A methionine set among the glutamates of a helix marks this binding site, where an oily patch and a cluster of negative charges lie beside a lysine-bearing strand. The target is a response regulator receiver from Bacteroidota, and the binder is a nanobody. All structures and binding outcomes here come from a model, and none has been measured.

Target: MRNLKNLLVDDDEISLMLSEMMFEKDSFFEEPKKFLDGTYALEYLKQDYSDDKTYAIILDINMPLMNGWEFLESIEPFVSAQNTYVFMLSSSSDQSDIEKSNTIDLVKGYFTKPLQTEHLNKIQELINK

Starting nanobody: QVQLVESGGGLVQAGGSLRLSCAASGITLSSYAMGWYRQAPGKERELVAGISRSGSQTYYADSVKGRFTISRDNAKNTVYLQMNSLKPEDTAVYYCAAYAVTGGRPRYWGQGTQVTVSS

Co-folded model of the target and the binder:
Amino acid sequence: MRNLKNLLVDDDEISLMLSEMMFEKDSFFEEPKKFLDGTYALEYLKQDYSDDKTYAIILDINMPLMNGWEFLESIEPFVSAQNTYVFMLSSSSDQSDIEKSNTIDLVKGYFTKPLQTEHLNKIQELINK
Amino acid sequence: QVQLVESGGGLVQAGGSLRLSCAASGITLSSYAMGWYRQAPGKERELVAGISRSGSQTYYADSVKGRFTISRDNAKNTVYLQMNSLKPEDTAVYYCAAYAVTGGRPRYWGQGTQVTVSS
Repeated sequence: MRNLKNLLVDDDEISLMLSEMMFEKDSFFEEPKKFLDGTYALEYLKQDYSDDKTYAIILDINMPLMNGWEFLESIEPFVSAQNTYVFMLSSSSDQSDIEKSNTIDLVKGYFTKPLQTEHLNKIQELINK
Repeated sequence: QVQLVESGGGLVQAGGSLRLSCAASGITLSSYAMGWYRQAPGKERELVAGISRSGSQTYYADSVKGRFTISRDNAKNTVYLQMNSLKPEDTAVYYCAAYAVTGGRPRYWGQGTQVTVSS
């Protein structure tokens, strides 16, 4: 049994709609919560975070005000890599971003937009271990 | 009470055109990103076109690019799908959907309108 919380954090409305649609097609994932701004997602996590829940966070890198890296820095003090799975979602496969993501325990994968079924399958495999 | 009502479907010959409309009541569409979906018999529902709240960003499935155009008129609380150069494989029930841009729900669906393209 799993109390899985799916968060989509991206400043692009179309990207959020496309990502939400992929989650809707998959019977494993519950309805995600969508955030256009990392600061709103941060406030949500501050209030909702619990060690007995599992979090899958699909996180855009390039966002105004609080980019994906700044978001990661902001949650790191209070979330655990044991129950929090971050997946970076980017428009391109920038090698420096990929290398940076590999140094962060919370980050479990790096995907290129758009979110696809194969990405959801990888997320499910990691969470179900 | 929220309603999305599609209209403009029907029977059309291949190569023809149709314009679908999605009129909303009970919500203000300018607060929602909108999508047009279709579902053919025995197939899963697919997103064919999407449009941001302001209309500044759009999306089209590869199968319809260059033939379909999504647009919105927020003053009329309506979203449109112009479908040109129709093919028999475009035959489906077409649905409009309104997506809350943030949070989870609400999400709203229309009841659908049938589009049939004969060869």

Residues are numbered sequentially along each chain, without an antibody numbering scheme. At the start, the nanobody's CDR2 loop meets target E13, I14 and L18, while its CDR3 reaches from the helix at M17 across to the strand at K34. Each step edits the best design so far and is judged against it.

## Step 1: Y99H+G104Y

In CDR3, Y99 rests on target M17, and G104 only grazes target residues E31 to K34. The pair is predicted to be strongly advantageous and is carried forward. H99 keeps the M17 contact, while Y104 lies against target E31, P32 and K33. An aromatic ring plausibly covers surface that glycine leaves bare, although the two edits' contributions cannot be separated.

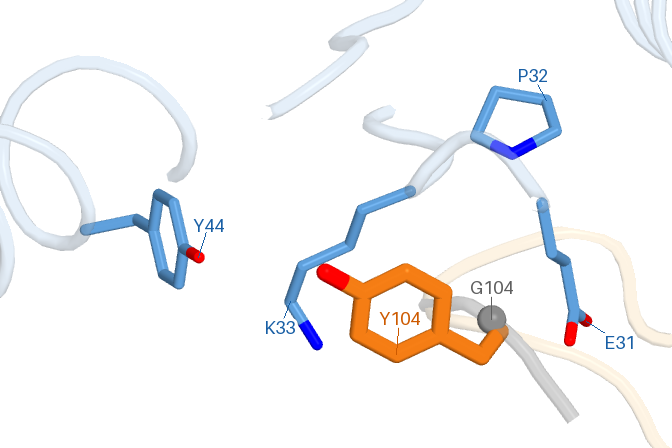
G104Y beside target E31, P32, K33 and Y44, with the old side chain gray, the new one orange and target residues blue. The close-ups each come from a single predicted structure, whose polar contacts are dashed; the text goes by what most predictions agree on, which may be fewer bonds.

## Step 2: G103W+R107H

G103 of CDR3 forms a backbone-to-backbone hydrogen bond with target K34, and R107 forms salt bridges with target E20 and E24. Replacing both is predicted to be damaging, so neither edit stays. W103 keeps the backbone bond and reaches target K33, F35 and Y44, but H107 offers only a hydrogen bond to E20. Contacts with target M21, L36 and E31 also disappear. Lost charge pairing, a displaced loop, or both could be responsible.

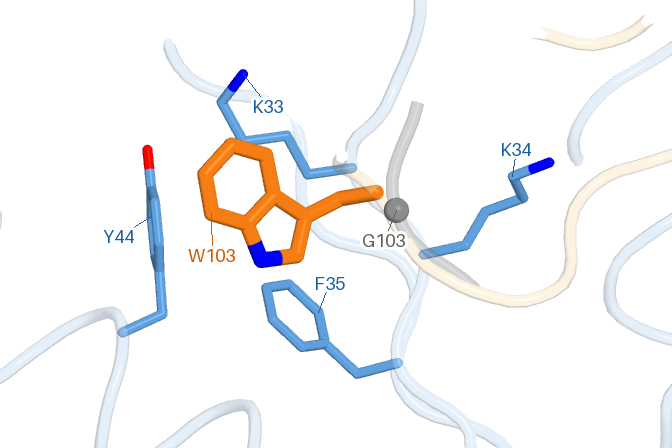
G103W with target K33, K34, F35 and Y44.

## Step 3: Q57F

Q57, in CDR2, lightly brushes target D12, E13 and I14. Phenylalanine here is predicted to be severely damaging and is discarded. The variant has no reliable pose from which to read contacts. A large nonpolar ring may suit this acidic edge poorly, but that is conjecture.

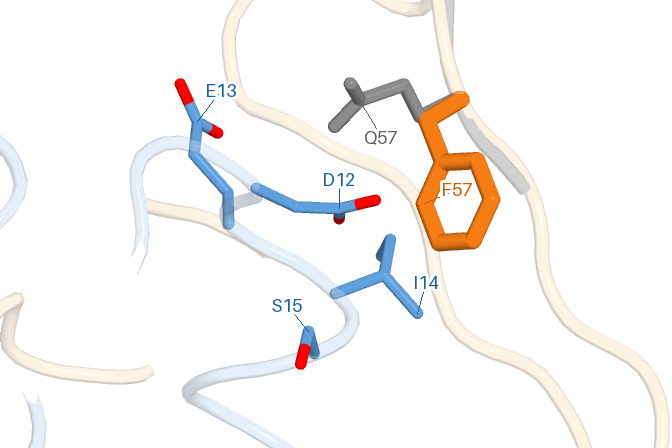
Q57F laid onto the earlier design's pose, near target D12, E13, I14 and S15.

## Step 4: A33V+T58V

A33 in CDR1 hardly reaches target E13 and M17, and T58 in CDR2 just skims target I14. Together the edits are predicted to be advantageous, and both are kept. V33 now presses against E13 and M17, whereas V58 has no lasting target contact. Valine's extra methyl groups probably fill a small gap against the helix.

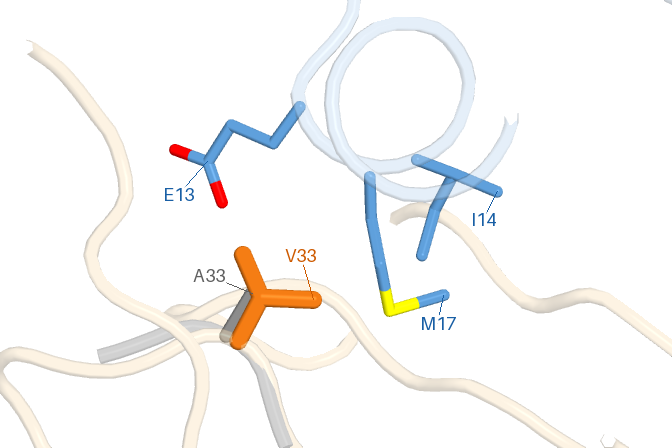
A33V facing target E13, I14 and M17.

## Step 5: V58T

This edit reverts V58, which makes no consistent contact with the target. It is predicted to be tolerated, with essentially no change, and the best design so far retains valine. Threonine is equally uninvolved in the interface, which points to V33 as the source of the previous gain.

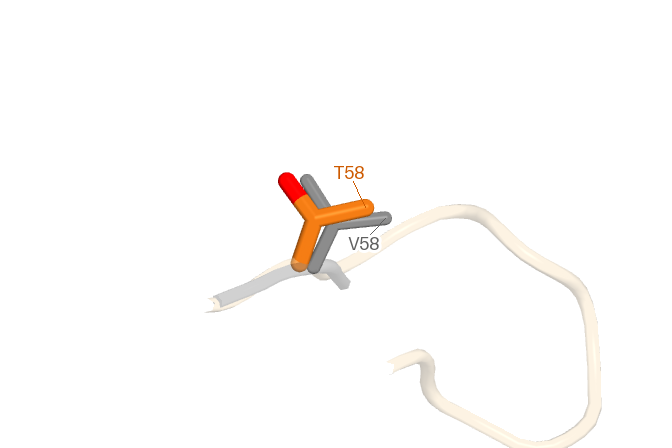
V58T, with no target residue close enough to draw.

## Step 6: A100E

The backbone of A100, in CDR3, hydrogen-bonds to target K34. Glutamate is predicted to be damaging, and alanine stays. E100 preserves the bond but forms no salt bridge with the lysine. The contacts do not explain the loss, though added negative charge may be unwelcome near such an acidic target.

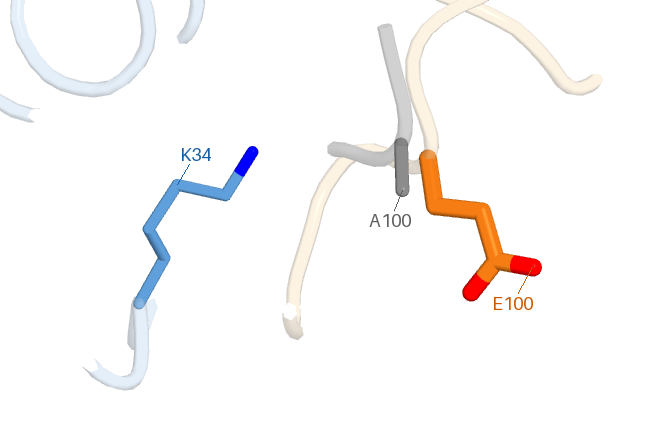
A100E next to target K34.

## Step 7: V33I+R107K

V33 sits against target E13 and M17, while R107 pairs with target E20 and E24. These conservative edits are together predicted to be damaging and are dropped. I33 touches E13 but loses M17, K107 holds no stable contact, and several other contacts rearrange. Isoleucine may overfill the gap, or lysine may be unable to bridge two carboxylates as arginine's broad guanidinium group does.

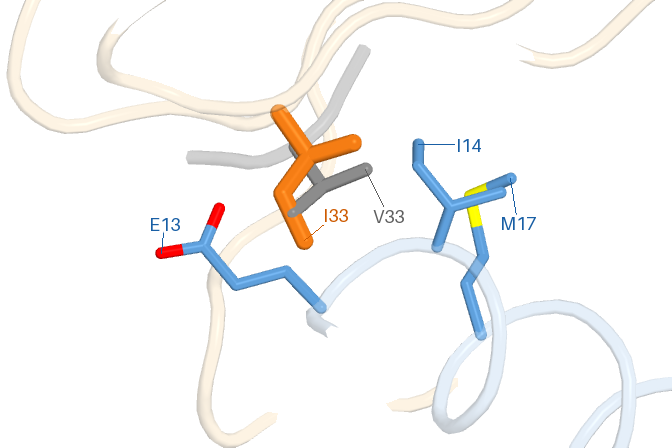
V33I with target E13, I14 and M17.

## Step 8: Y59M

Y59 of CDR2 leans on target L18. Methionine is predicted to be tolerated, bringing no clear gain, so tyrosine remains. M59 settles against target I14 instead. One hydrophobic contact appears to substitute for another, suggesting that the ring is dispensable.

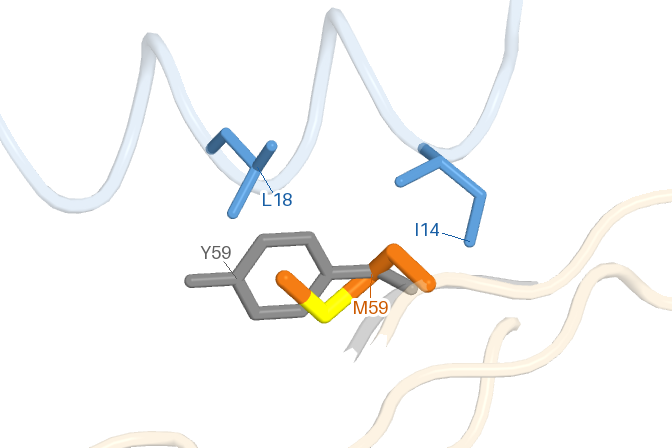
Y59M beside target I14 and L18.

## Step 9: I51M+A100E

I51 in CDR2 has only a glancing contact with target I14, and A100 bonds through its backbone to target K34. The combination is predicted to be severely damaging and is set aside. M51 remains marginal to the interface, while both E100 and G103 lose their hydrogen bonds to K34. Because A100E alone costs less, I51M seems to add to the harm, perhaps by disturbing the nanobody's own packing.

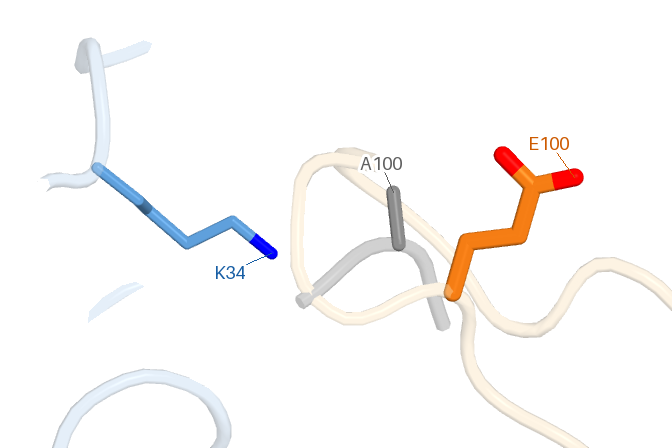
A100E near target K34.

## Step 10: Y59R+T102V

Y59 contacts target L18, and T102 in CDR3 contacts target L36. Severely damaging is the predicted verdict on this pair, which is not retained. R59 gains a salt bridge to target D12 and touches I14, while V102 stays on L36. Leaving L18 is an unlikely explanation by itself, since M59 does so too. A charge beside the hydrophobic patch, or the loss of threonine's hydroxyl, may matter more.

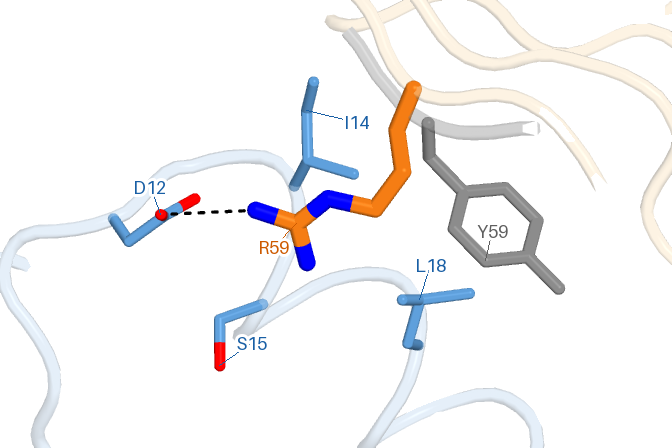
Y59R with target D12, I14, S15 and L18.

## Step 11: G103Y

G103, bonded backbone to backbone with target K34, now changes alone. Tyrosine is predicted to be damaging, and glycine is kept. Y103 reaches target K33, F35 and Y44, but the backbone bond goes, T102 leaves target L36, and Y104 leaves target E31 and P32. The ring apparently gains its contacts by pushing the loop out of position.

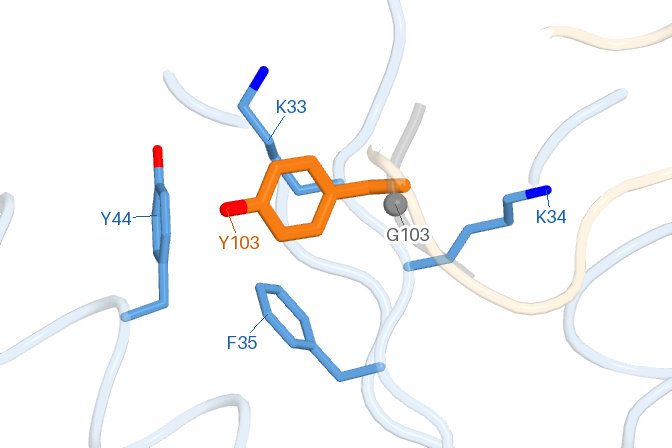
G103Y among target K33, K34, F35 and Y44.

## Step 12: P106L

P106 lies in CDR3 without any steady hold on the target. Leucine is predicted to be advantageous and joins the best design so far. L106 makes no regular target contact either. Elsewhere, G103 gains a second hydrogen bond to target K34 as A100 loses its own, and Q57 engages target D12 and the backbone of E13. The effect is presumably indirect, perhaps because removing proline's rigid ring lets CDR3 settle differently.

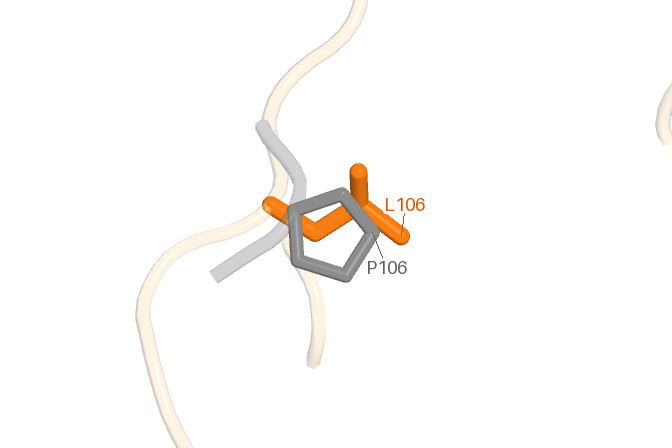
P106L, with no target residue near enough to be shown.

## Step 13: S52D+R105K

S52 in CDR2 touches target E13. R105 in CDR3 lies against target E20, E24 and E31, with backbone hydrogen bonds to E20 and E31 and a salt bridge to E24. The edits are predicted to be tolerated, with no real change, and are not adopted. D52 adds contact with target I14 but places like charge near E13, and Q57 disengages. K105 keeps everything except the salt bridge, which may therefore be expendable, unless the two edits offset each other.

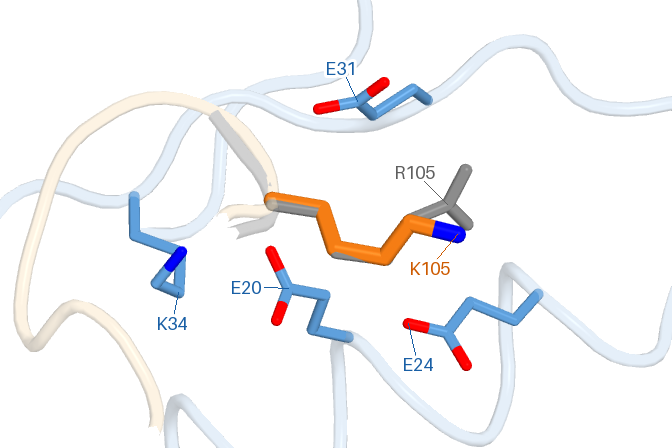
R105K with target E20, E24, E31 and K34.

## Step 14: R53Y+T102V

R53 of CDR2 holds target E13 by packing, a backbone hydrogen bond and a salt bridge, while T102 rests on target L36. Changing both is predicted to be damaging, so the originals stand. The salt bridge is the only contact lost, making it a natural suspect. However, T102V appears in two unfavorable pairs and never alone, so it may share the blame.

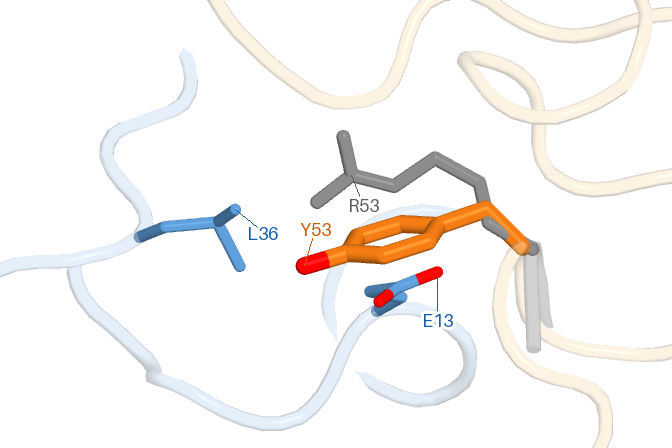
R53Y near target E13 and L36.

## Step 15: G103L

G103 now makes two hydrogen bonds to target K34. Leucine is predicted to be severely damaging and is rejected. L103 keeps the backbone-to-backbone bond and touches target F35, but the second bond is lost and A100 bonds to K34 again. Since all three larger residues tried here appear in poorer designs, the loop probably needs glycine's small size or backbone freedom.

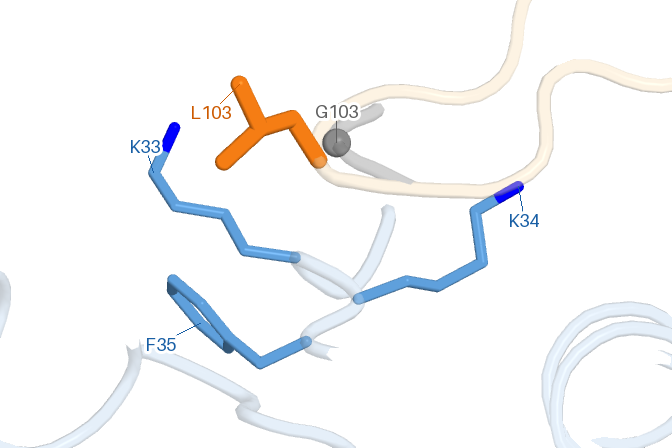
G103L beside target K33, K34 and F35.

## Step 16: V33A+Y104G

V33 contacts target E13 and M17, while Y104 covers target E31, P32 and K33 and hydrogen-bonds to K34 through its backbone. Restoring the starting residues is predicted to be severely damaging, so V33 and Y104 remain. Alanine and glycine scarcely reach the target, R105 loses target E20, and G103 loses its second bond to K34. This supports the joint value of the two larger side chains without dividing the credit.

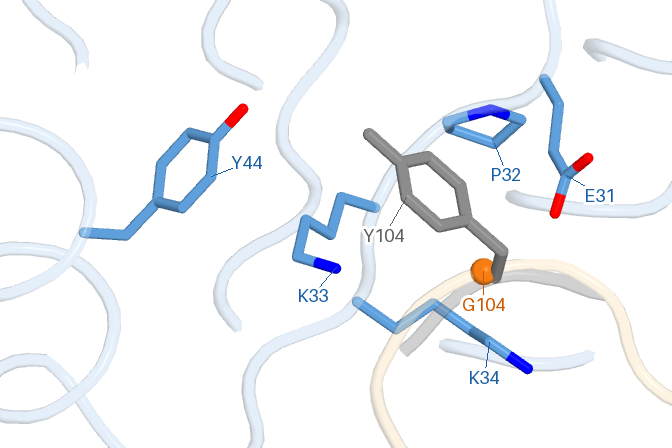
Y104G with target E31, P32, K33, K34 and Y44.

## What the target asks of a binder

The best design overall emerges from step 12 and carries A33V+T58V+Y99H+G104Y+P106L. It is predicted to bind far better than the start, with a confidently modelled interface.

Final nanobody: QVQLVESGGGLVQAGGSLRLSCAASGITLSSYVMGWYRQAPGKERELVAGISRSGSQVYYADSVKGRFTISRDNAKNTVYLQMNSLKPEDTAVYYCAAHAVTGYRLRYWGQGTQVTVSS

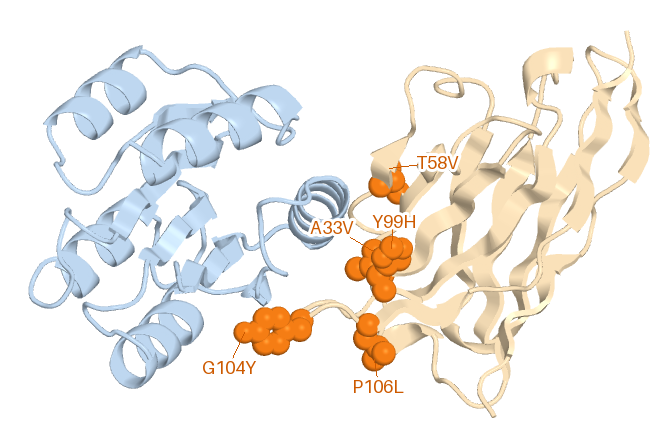
The final complex, with the target pale blue, the binder pale orange and side chains that differ from the start as orange spheres.

On the target helix, the predictions favor snug nonpolar packing: binder V33 and H99 against M17, framework Y37 and L47 against M21, and tyrosine or methionine at binder position 59 against L18 or I14. The best designs meet the glutamates with arginines, R53 at E13 and R107 at E20 and E24, although neither is tested alone. Lysine appears acceptable at position 105.

Along the target strand, the predictions favor glycine at binder position 103, bonded to the backbone of K34, beside an aromatic residue at 104 covering E31 to K33. Binder V101 and T102 cover target L36, and leucine is preferred to proline at 106. They disfavor bulk at 103, glutamate at 100 and phenylalanine at 57, with less certain warnings against M51, R59 and V102. Extra contacts tend to help when they fill a gap and leave the loop's existing hold intact.